Designing a nanobody against an unannotated actinomycete protein

A site that mixes exposed backbone, polar side chains and small hydrophobic patches poses a problem of compensation. A binder must cover the nonpolar surface while replacing the hydrogen bonds that nearby polar groups would otherwise make with water. Here such a site spans helix, strand and loop on an unannotated protein from Actinomycetes, possibly one domain of a longer chain. All structures and binding outcomes described are computed predictions rather than measurements.

Target sequence: MALGIIGSPELLFLDEPTTGFDPEARRSFWELIRTLKSEGTTILLTTHYLDEAQELADRVGVINNGKIIEIATPATLGGRNNAPAKVMWLENGISKELLTSNPTDEVIKLSKQFNGPIPELQVLRPNLEEIYLRMIGELK

Starting nanobody: QVQLVESGGGLVQAGGSLRLSCAASGFDLGLYIVYWYRQAPGKEREWVAAIYLLGGKLEYADSVKGRFTISRDNAKNTVYLQMNSLKPEDTAVYYCYVGRGGEYWGQGTQVTVSA

The two are predicted to dock like this:
Amino acid sequence: MALGIIGSPELLFLDEPTTGFDPEARRSFWELIRTLKSEGTTILLTTHYLDEAQELADRVGVINNGKIIEIATPATLGGRNNAPAKVMWLENGISKELLTSNPTDEVIKLSKQFNGPIPELQVLRPNLEEIYLRMIGELK
Amino acid sequence: QVQLVESGGGLVQAGGSLRLSCAASGFDLGLYIVYWYRQAPGKEREWVAAIYLLGGKLEYADSVKGRFTISRDNAKNTVYLQMNSLKPEDTAVYYCYVGRGGEYWGQGTQVTVSA
Repeated sequence: MALGIIGSPELLFLDEPTTGFDPEARRSFWELIRTLKSEGTTILLTTHYLDEAQELADRVGVINNGKIIEIATPATLGGRNNAPAKVMWLENGISKELLTSNPTDEVIKLSKQFNGPIPELQVLRPNLEEIYLRMIGELK
Repeated sequence: QVQLVESGGGLVQAGGSLRLSCAASGFDLGLYIVYWYRQAPGKEREWVAAIYLLGGKLEYADSVKGRFTISRDNAKNTVYLQMNSLKPEDTAVYYCYVGRGGEYWGQGTQVTVSA
């Protein structure tokens, strides 16, 4: 949790600041945060919205069972920068997926199986929420 | 001092098995996602397998599903990659990787599968 620093007038603590915001209000708030950061304000923010942490944070701390288990950039948390991507598609009405570190090659291979567009093709990089869930496991 | 050390590589005939180890010192592997990667000569590093915290989820690249098994021994602070039914296309240097506030890669261990 955020703590105040005595004598630091450019320090801002935000506890769950977008709870209850509609999507447009959240994005407007995000732009305000980005502006304050660019002006040199130090911000400690808590959130249960992992997309918010991904969009705003320079560093993310993950707490599990009262302990900080990792502090990293959003891009590197839990090895995110080297985590495999997910390729998803429909094949004869059945959802298919695979994990790969080279989704371009996999999509090229896959495209050769279809005459025309690959049905429901998605290529997803893990977002921060997916990494967080991988970090804490299914037992949570 | 934080270190990851891979071991267990070697030369094996197609259809054979090897078990790779990734041993950590200076931190607890059980608190992190541990990834196995491999790199064949002239190719990009490619993801092979991952094990989540607490030994929960295990994930595999399609090319190794059913043949490779990742596991963890917390008492030894070590993650294993059991490789069965090896094929010549599995020939590569195998690396373990942990994203612990930065990138931590082992030095790699060579696996060579002869036809």

Numbering is sequential along each chain and follows no antibody scheme. Residues belong to the binder unless assigned to the target.

At the outset, Ile33 in CDR1, the first binding loop, joins Tyr52 and Leu53 of CDR2 against the target helix bearing Arg134 and Met135. Tyr35, framework Tyr37 and the CDR3 residues Tyr97 and Glu103 meet the target loop from Gly78 to Pro84. Tyr32 and Gly101 reach the target strand at Ile69 and Glu70. Each mutant is made from, and compared with, the best design so far.

(1) The first mutant combines Leu53Ile, Gly99Leu and Gly101Asn. Leu53 rests against target Met135, Gly99 in CDR3 grazes target Glu70, Gly78 and Gly79, and the Gly101 backbone hydrogen-bonds to target Glu70. Looking at these edits, the predicted binding verdict is strongly unfavorable. No reliable complex emerges. Replacing both glycines may restrict CDR3, although no edit can be singled out.

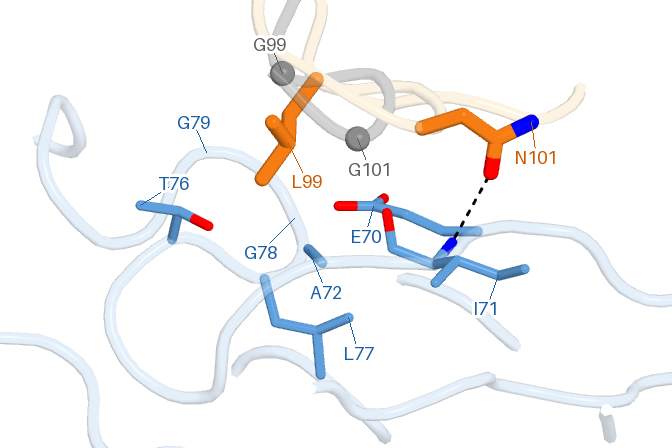
Gly99Leu and Gly101Asn near target Glu70 and Gly78, with old side chains gray, new ones orange and target residues blue. In every panel, a dashed line is a polar contact in that particular model; the text counts only contacts that most of the models share.

(2) Tyr32Phe, Leu53Met and Gly99Asn revisit two of those positions and alter a tyrosine that bonds to the backbone of target Ile69 and leans on target Glu70. The computed binding call is a large loss. The nanobody cannot be placed with confidence, so contacts offer no explanation.

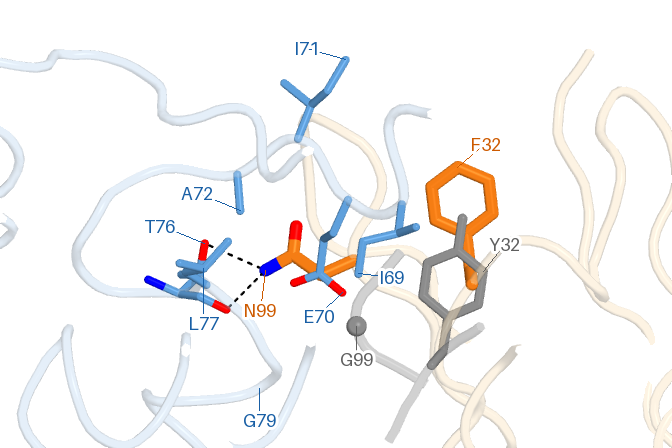
Gly99Asn and Tyr32Phe beside target Ile69, Glu70 and Gly79.

(3) Gly55Arg changes a CDR2 residue with no steady contact, and Arg100Tyr a CDR3 residue that only brushes target Glu70. With both applied, binding is predicted to be enhanced, and they are carried forward. Arg55 hydrogen-bonds to the backbone of target Ile136 and Gly137 and lies against both and target Leu139, while Tyr100 remains marginal. Tyr35 gains contact with target Gly79, and Leu53 leaves target Met135. Arginine's long reach and hydrogen-bond donors suit the carbonyls exposed at a helix end, a plausible but unisolated source of the gain.

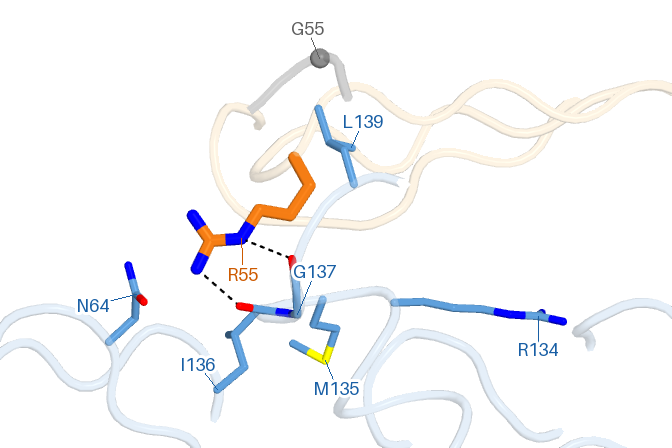
Gly55Arg near target Ile136, Gly137 and Leu139, with the old binder laid onto the new pose.

(4) Ile33Val shortens a side chain now touching target Gly78 and Met135, and Arg55Phe replaces the arginine at the helix end. Checked in silico, the pair looks like a severe downgrade. No dependable pose is found. Phenylalanine cannot supply arginine's hydrogen bonds and valine fills less space, so either could contribute.

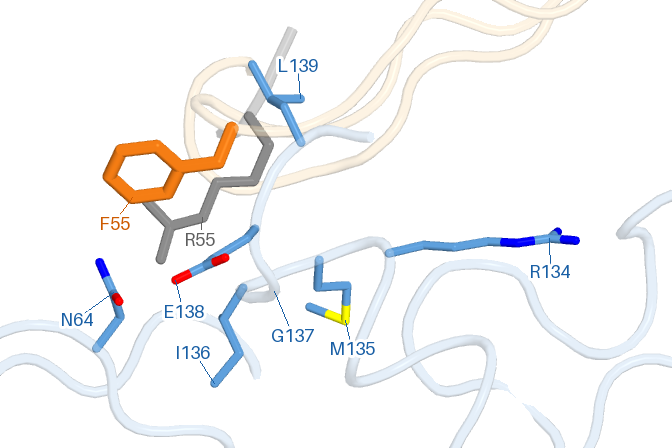
Arg55Phe near target Ile136 and Gly137, with the mutant laid onto the earlier pose.

(5) Asp28Thr, Leu53Ala and Leu54Ile come together. Of the old residues, only Leu54 has a steady contact, with target Ile136. The modelled binding verdict is favorable, and all three edits are kept. Ala53 forms a backbone-to-backbone hydrogen bond with target Arg134 and touches target Met135, while Ile54 keeps its predecessor's contact and Thr28 makes none. Ile33, Tyr52 and Lys57 gain packing against target Arg134, Leu139 and Lys140 respectively, although Tyr32 and Arg55 lose some. The smaller alanine may let CDR2 settle closer to the helix.

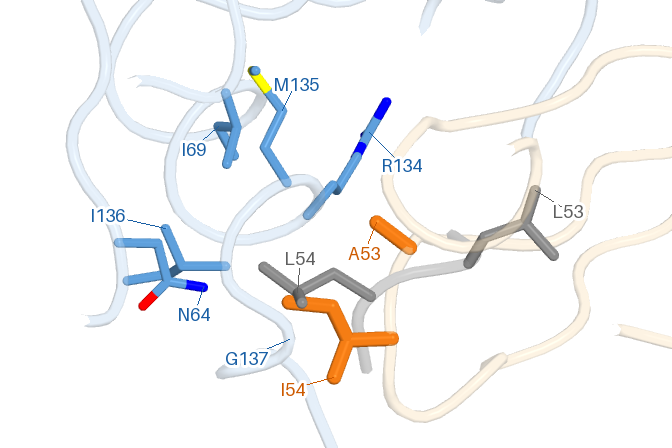
Leu54Ile and Leu53Ala beside target Arg134, Met135 and Ile136.

(6) Ile33Phe and Tyr52Gln both face the target helix. Ile33 covers target Arg134 and Met135, while Tyr52 hydrogen-bonds to that arginine and lies against it and target Leu139. The predicted binding call is a large loss. The complex is left unresolved, perhaps because a ring fits poorly at position 33 or is missed at position 52.

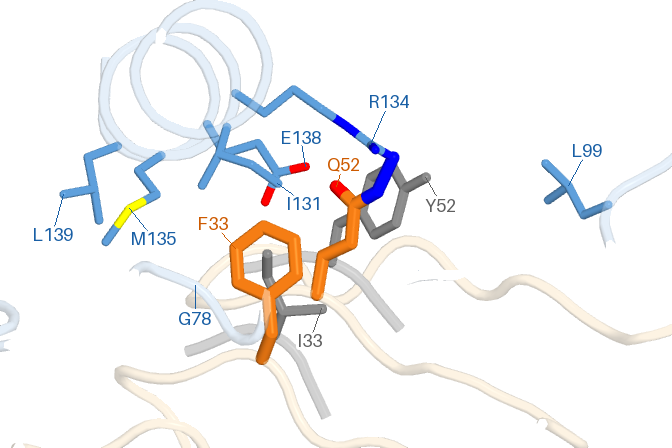
Ile33Phe and Tyr52Gln near target Arg134, Met135 and Leu139.

(7) Ile33Val, Gly99Arg and Glu103Asp change the helix-facing isoleucine, a scarcely engaged glycine and a glutamate that hydrogen-bonds to target Asn81 and Asn82. With these applied, binding is expected to be sharply reduced. No trustworthy arrangement results. Ile33Val recurs from mutant 4, which casts suspicion on it without isolating it.

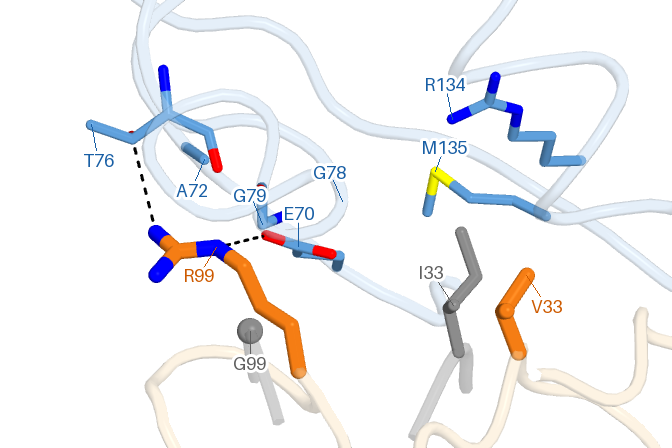
Gly99Arg and Ile33Val near target Glu70, Gly78 and Met135.

(8) Tyr35Arg, Tyr52Arg and Tyr100Phe replace three tyrosines. Tyr35 bonds to the backbone of target Gly78 and covers target Ala83 and Pro84, Tyr52 holds target Arg134, and Tyr100 skims target Glu70. Checked in silico, the mutant looks like a major downgrade. Its placement is uncertain. Lost aromatic packing and added positive charge near target Arg134 are both plausible causes.

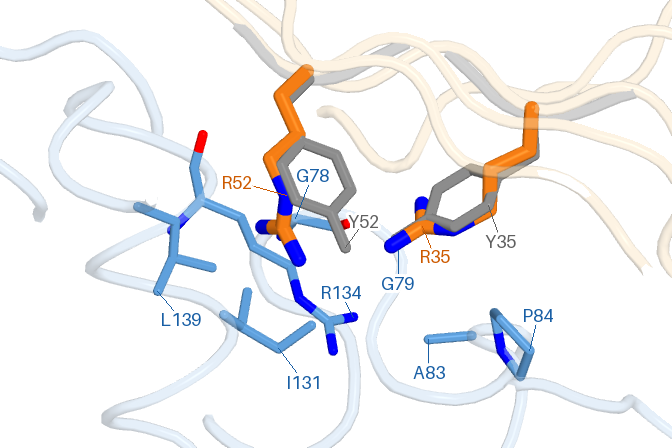
Tyr35Arg and Tyr52Arg near target Pro84 and Arg134, with the mutant laid onto the earlier pose.

(9) Ile33Glu puts a carboxylate where isoleucine meets target Arg134 and Met135, and Glu103Asp shortens the partner of target Asn81 and Asn82. The computed binding verdict is strongly unfavorable. No convincing complex forms. Despite the nearby arginine, position 33 probably faces mostly nonpolar atoms, where burying a charge is costly.

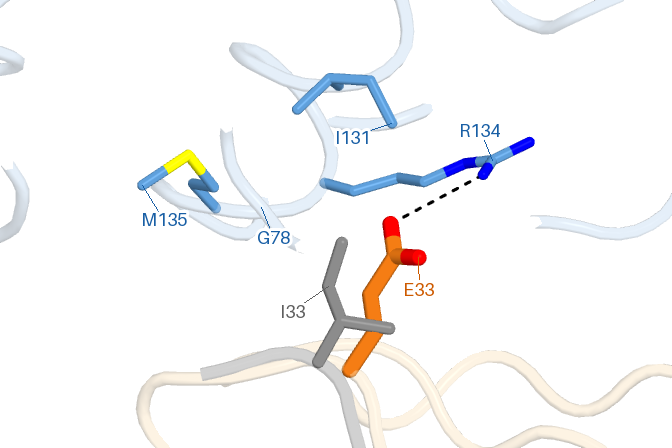
Ile33Glu beside target Ile131, Arg134 and Met135.

(10) Ile33Leu moves a branch in the side chain against target Arg134 and Met135, and Gly101Ser alters the glycine bonded to target Glu70. The modelled binding call is a large loss. Leu33 only grazes target Gly78 and Arg134, and Tyr35 and Ala53 lose their hydrogen bonds to the target backbone. Ser101 bonds to the backbone of target Ile71 and Arg55 gains a salt bridge with target Glu138, but these do not compensate. Shape therefore seems to matter at position 33, beyond hydrophobicity alone.

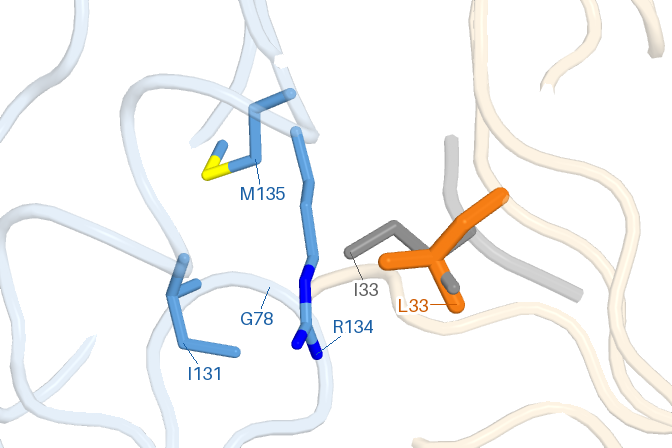
Ile33Leu among target Gly78, Ile131, Arg134 and Met135.

(11) Arg55Trp replaces a side chain bonded to the backbone of target Gly137. It comes with Tyr97Phe, at a tyrosine that rests on target Gly79 and Asn82 and hydrogen-bonds to target Asn81 and Asn82. With both applied, predicted binding is greatly reduced. No pose is well supported. Each edit removes a group that was hydrogen-bonding to the target, which may explain the result.

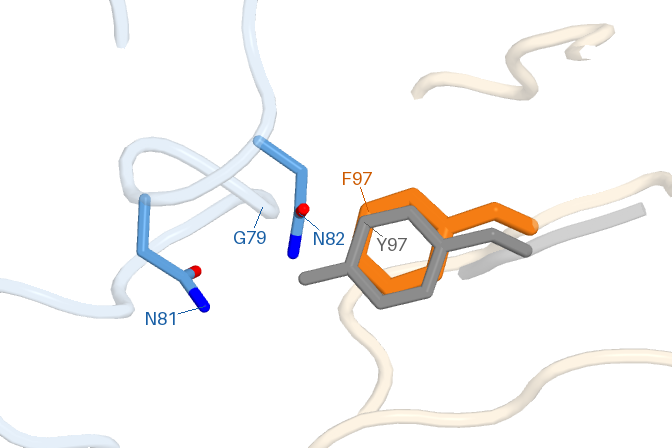
Tyr97Phe beside target Gly79, Asn81 and Asn82.

(12) Ile33Lys and Gly99His alter the contact with target Arg134 and Met135 and the glycine close to target Gly78 and Gly79. Checked in silico, they look like a steep downgrade. The binding mode is undefined, though a lysine beside target Arg134 would plausibly suffer both repulsion and loss of hydration.

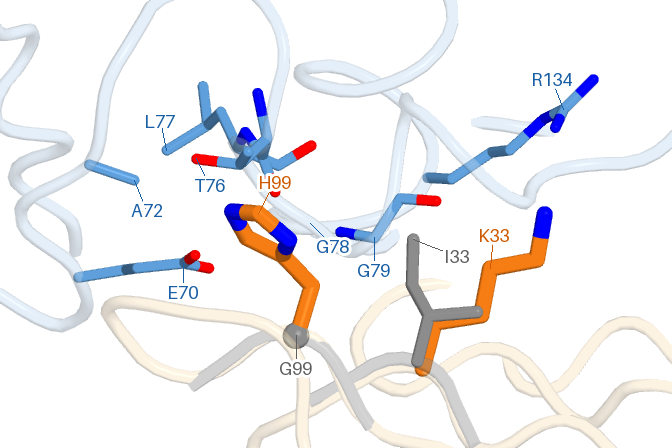
Ile33Lys and Gly99His near target Gly78 and Arg134, with the mutant laid onto the earlier pose.

(13) Tyr35Phe, Ile54Arg and Gly101Glu change residues that respectively bond to target Gly78, touch target Ile136 and bond to target Glu70. The predicted binding verdict is strongly unfavorable. Phe35 packs against target Gly79, Ala83 and Pro84 but lacks the hydroxyl for the backbone bond. Arg54 and Glu101 make only glancing contact, and Arg55 loses its bond to target Gly137. Ring packing apparently cannot offset these combined losses.

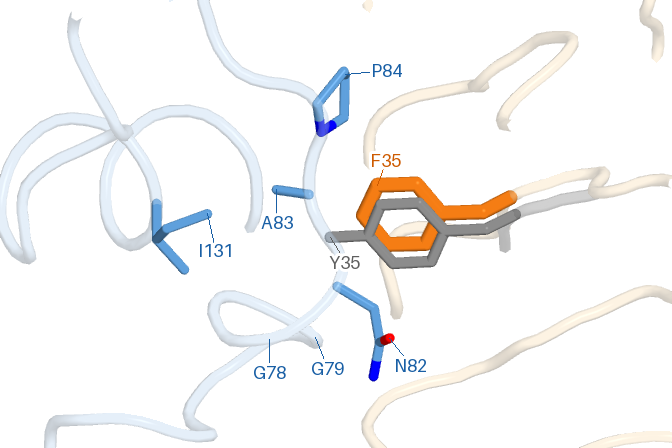
Tyr35Phe beside target Gly78, Ala83 and Pro84.

(14) Ile33Arg and Tyr52Phe change two neighbors of target Arg134, both packed against it and the tyrosine also hydrogen-bonded. The computed binding call is a large loss. No credible pose remains, possibly because like charges meet as the tyrosine hydroxyl is removed.

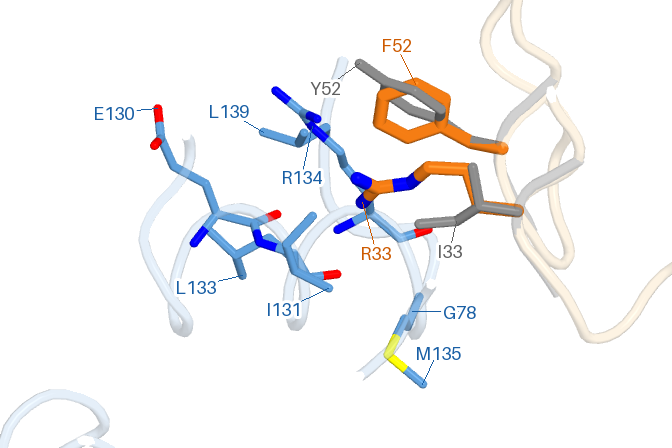
Ile33Arg and Tyr52Phe near target Arg134 and Met135, with the mutant laid onto the earlier pose.

(15) Ile54Ser and Glu103His affect the packing against target Ile136 and the hydrogen bonds to target Asn81 and Asn82. With these applied, binding is expected to be reduced. Ser54 scarcely reaches the target, while His103 bonds to target Asn81 and touches target Thr76. Lys57 leaves target Leu139 and Lys140, and Gly101 loses its bond to target Glu70. Poorer nonpolar cover at the helix end may account for part of the decline.

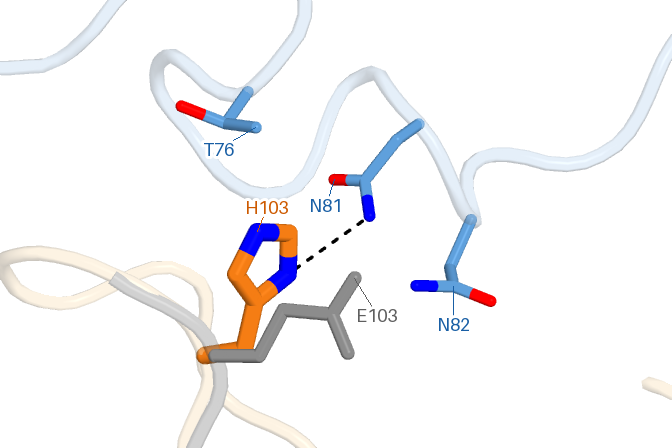
Glu103His near target Thr76, Asn81 and Asn82.

(16) Tyr52Trp enlarges the ring against target Arg134 and Leu139, and Glu59Gly removes a CDR2 side chain lying on target Leu99. Checked in silico, the pair looks like a major downgrade. The nanobody has no assured placement, and crowding, lost packing or a looser backbone could each be responsible.

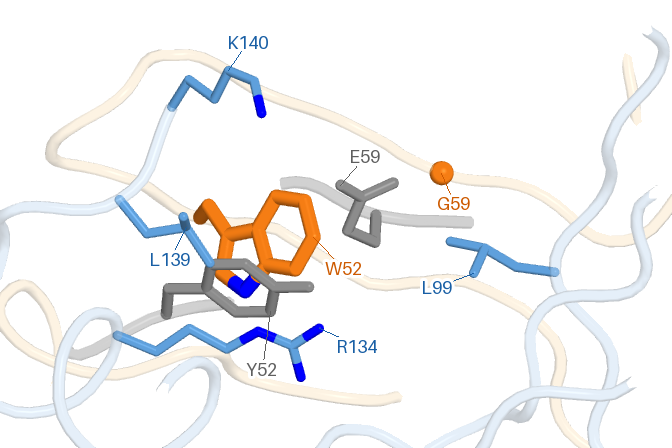
Tyr52Trp and Glu59Gly near target Leu99, Arg134 and Leu139.

(17) Tyr32Ser replaces a tyrosine that touches target Ile69 and bonds to its backbone, and Glu103Asp shortens the partner of target Asn81 and Asn82. The modelled binding verdict is favorable, and both edits are carried forward. Ser32 has no steady contact, and Asp103 bonds only to target Asn81. Tyr100 now packs against target Glu70, while Tyr97 loses its bond to target Asn81 and Lys57 leaves target Leu139. These contacts do not readily explain the gain. The result does suggest that Glu103Asp was not the main liability in mutants 7 and 9.

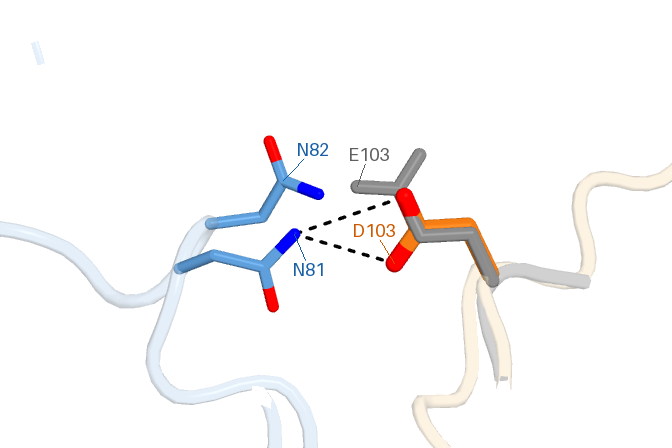
Glu103Asp beside target Asn81 and Asn82.

(18) Leu31Tyr, Ala53Gly and Gly99Tyr span all three CDRs. Leu31 brushes target Ile69, Ala53 bonds to target Arg134 and touches target Met135, and Gly99 is scarcely engaged. The predicted binding call is a loss. Tyr31 rests on target Ile69, and Tyr99 meets target Ala72, Thr76 and Gly79, hydrogen-bonding to the threonine. However, Gly53 nearly loses contact, Ile33's packing and Tyr52's bond with target Arg134 disappear, and Tyr100 leaves target Glu70. Position 99 can thus accommodate a ring, but the new contacts seem worth less than those surrendered.

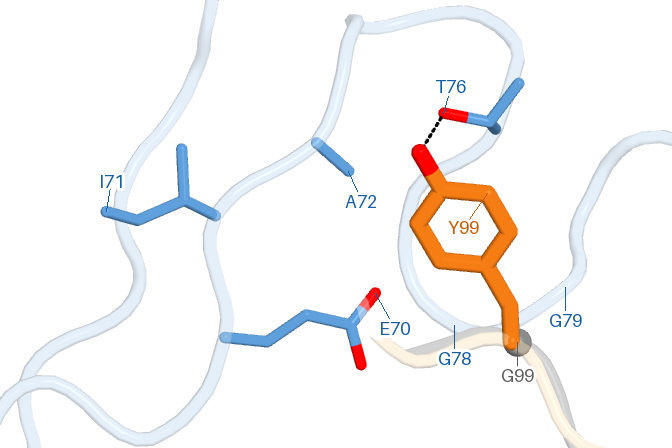
Gly99Tyr near target Ala72, Thr76 and Gly79.

The best design overall is mutant 17, carrying Asp28Thr, Tyr32Ser, Leu53Ala, Leu54Ile, Gly55Arg, Arg100Tyr and Glu103Asp. It is predicted to bind far better than the starting nanobody, although its interface is modelled with only moderate confidence.

Final sequence: QVQLVESGGGLVQAGGSLRLSCAASGFTLGLSIVYWYRQAPGKEREWVAAIYAIRGKLEYADSVKGRFTISRDNAKNTVYLQMNSLKPEDTAVYYCYVGYGGDYWGQGTQVTVSA

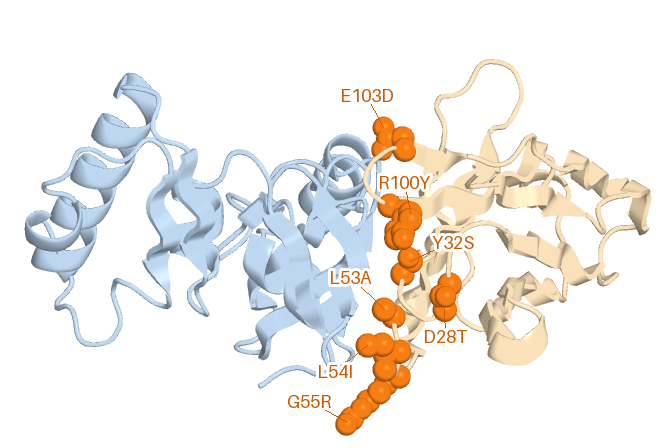
The final complex, with the target pale blue, the binder pale orange and side chains that differ from the start as orange spheres.

The predictions favor a close fit to the target helix around Arg134 and Met135. On the binder, this means isoleucine at 33, tyrosine at 52 for both packing and hydrogen bonding, a small alanine at 53, an aliphatic side chain at 54 and arginine at 55 by the helix end. Against the target loop from Gly78 to Pro84, they favor hydrogen-bonding tyrosines at 35 and 97 and an acidic residue at 103. Tyr100 and Gly101 engage target Glu70, whereas position 32 needs no ring. Tyr37, Trp47, Glu59 and Asp62 complete the interface, with their preferences largely untested.

The predictions disfavor charge or altered shape at 33, replacement of the tyrosines at 35, 52 and 97, polar residues at 54, aromatics at 55 and substitution of the glycines at 99 and 101. Because every mutant combines edits, these preferences remain inferences, best supported at positions 33 and 52, where each of several different replacements accompanies a large predicted loss.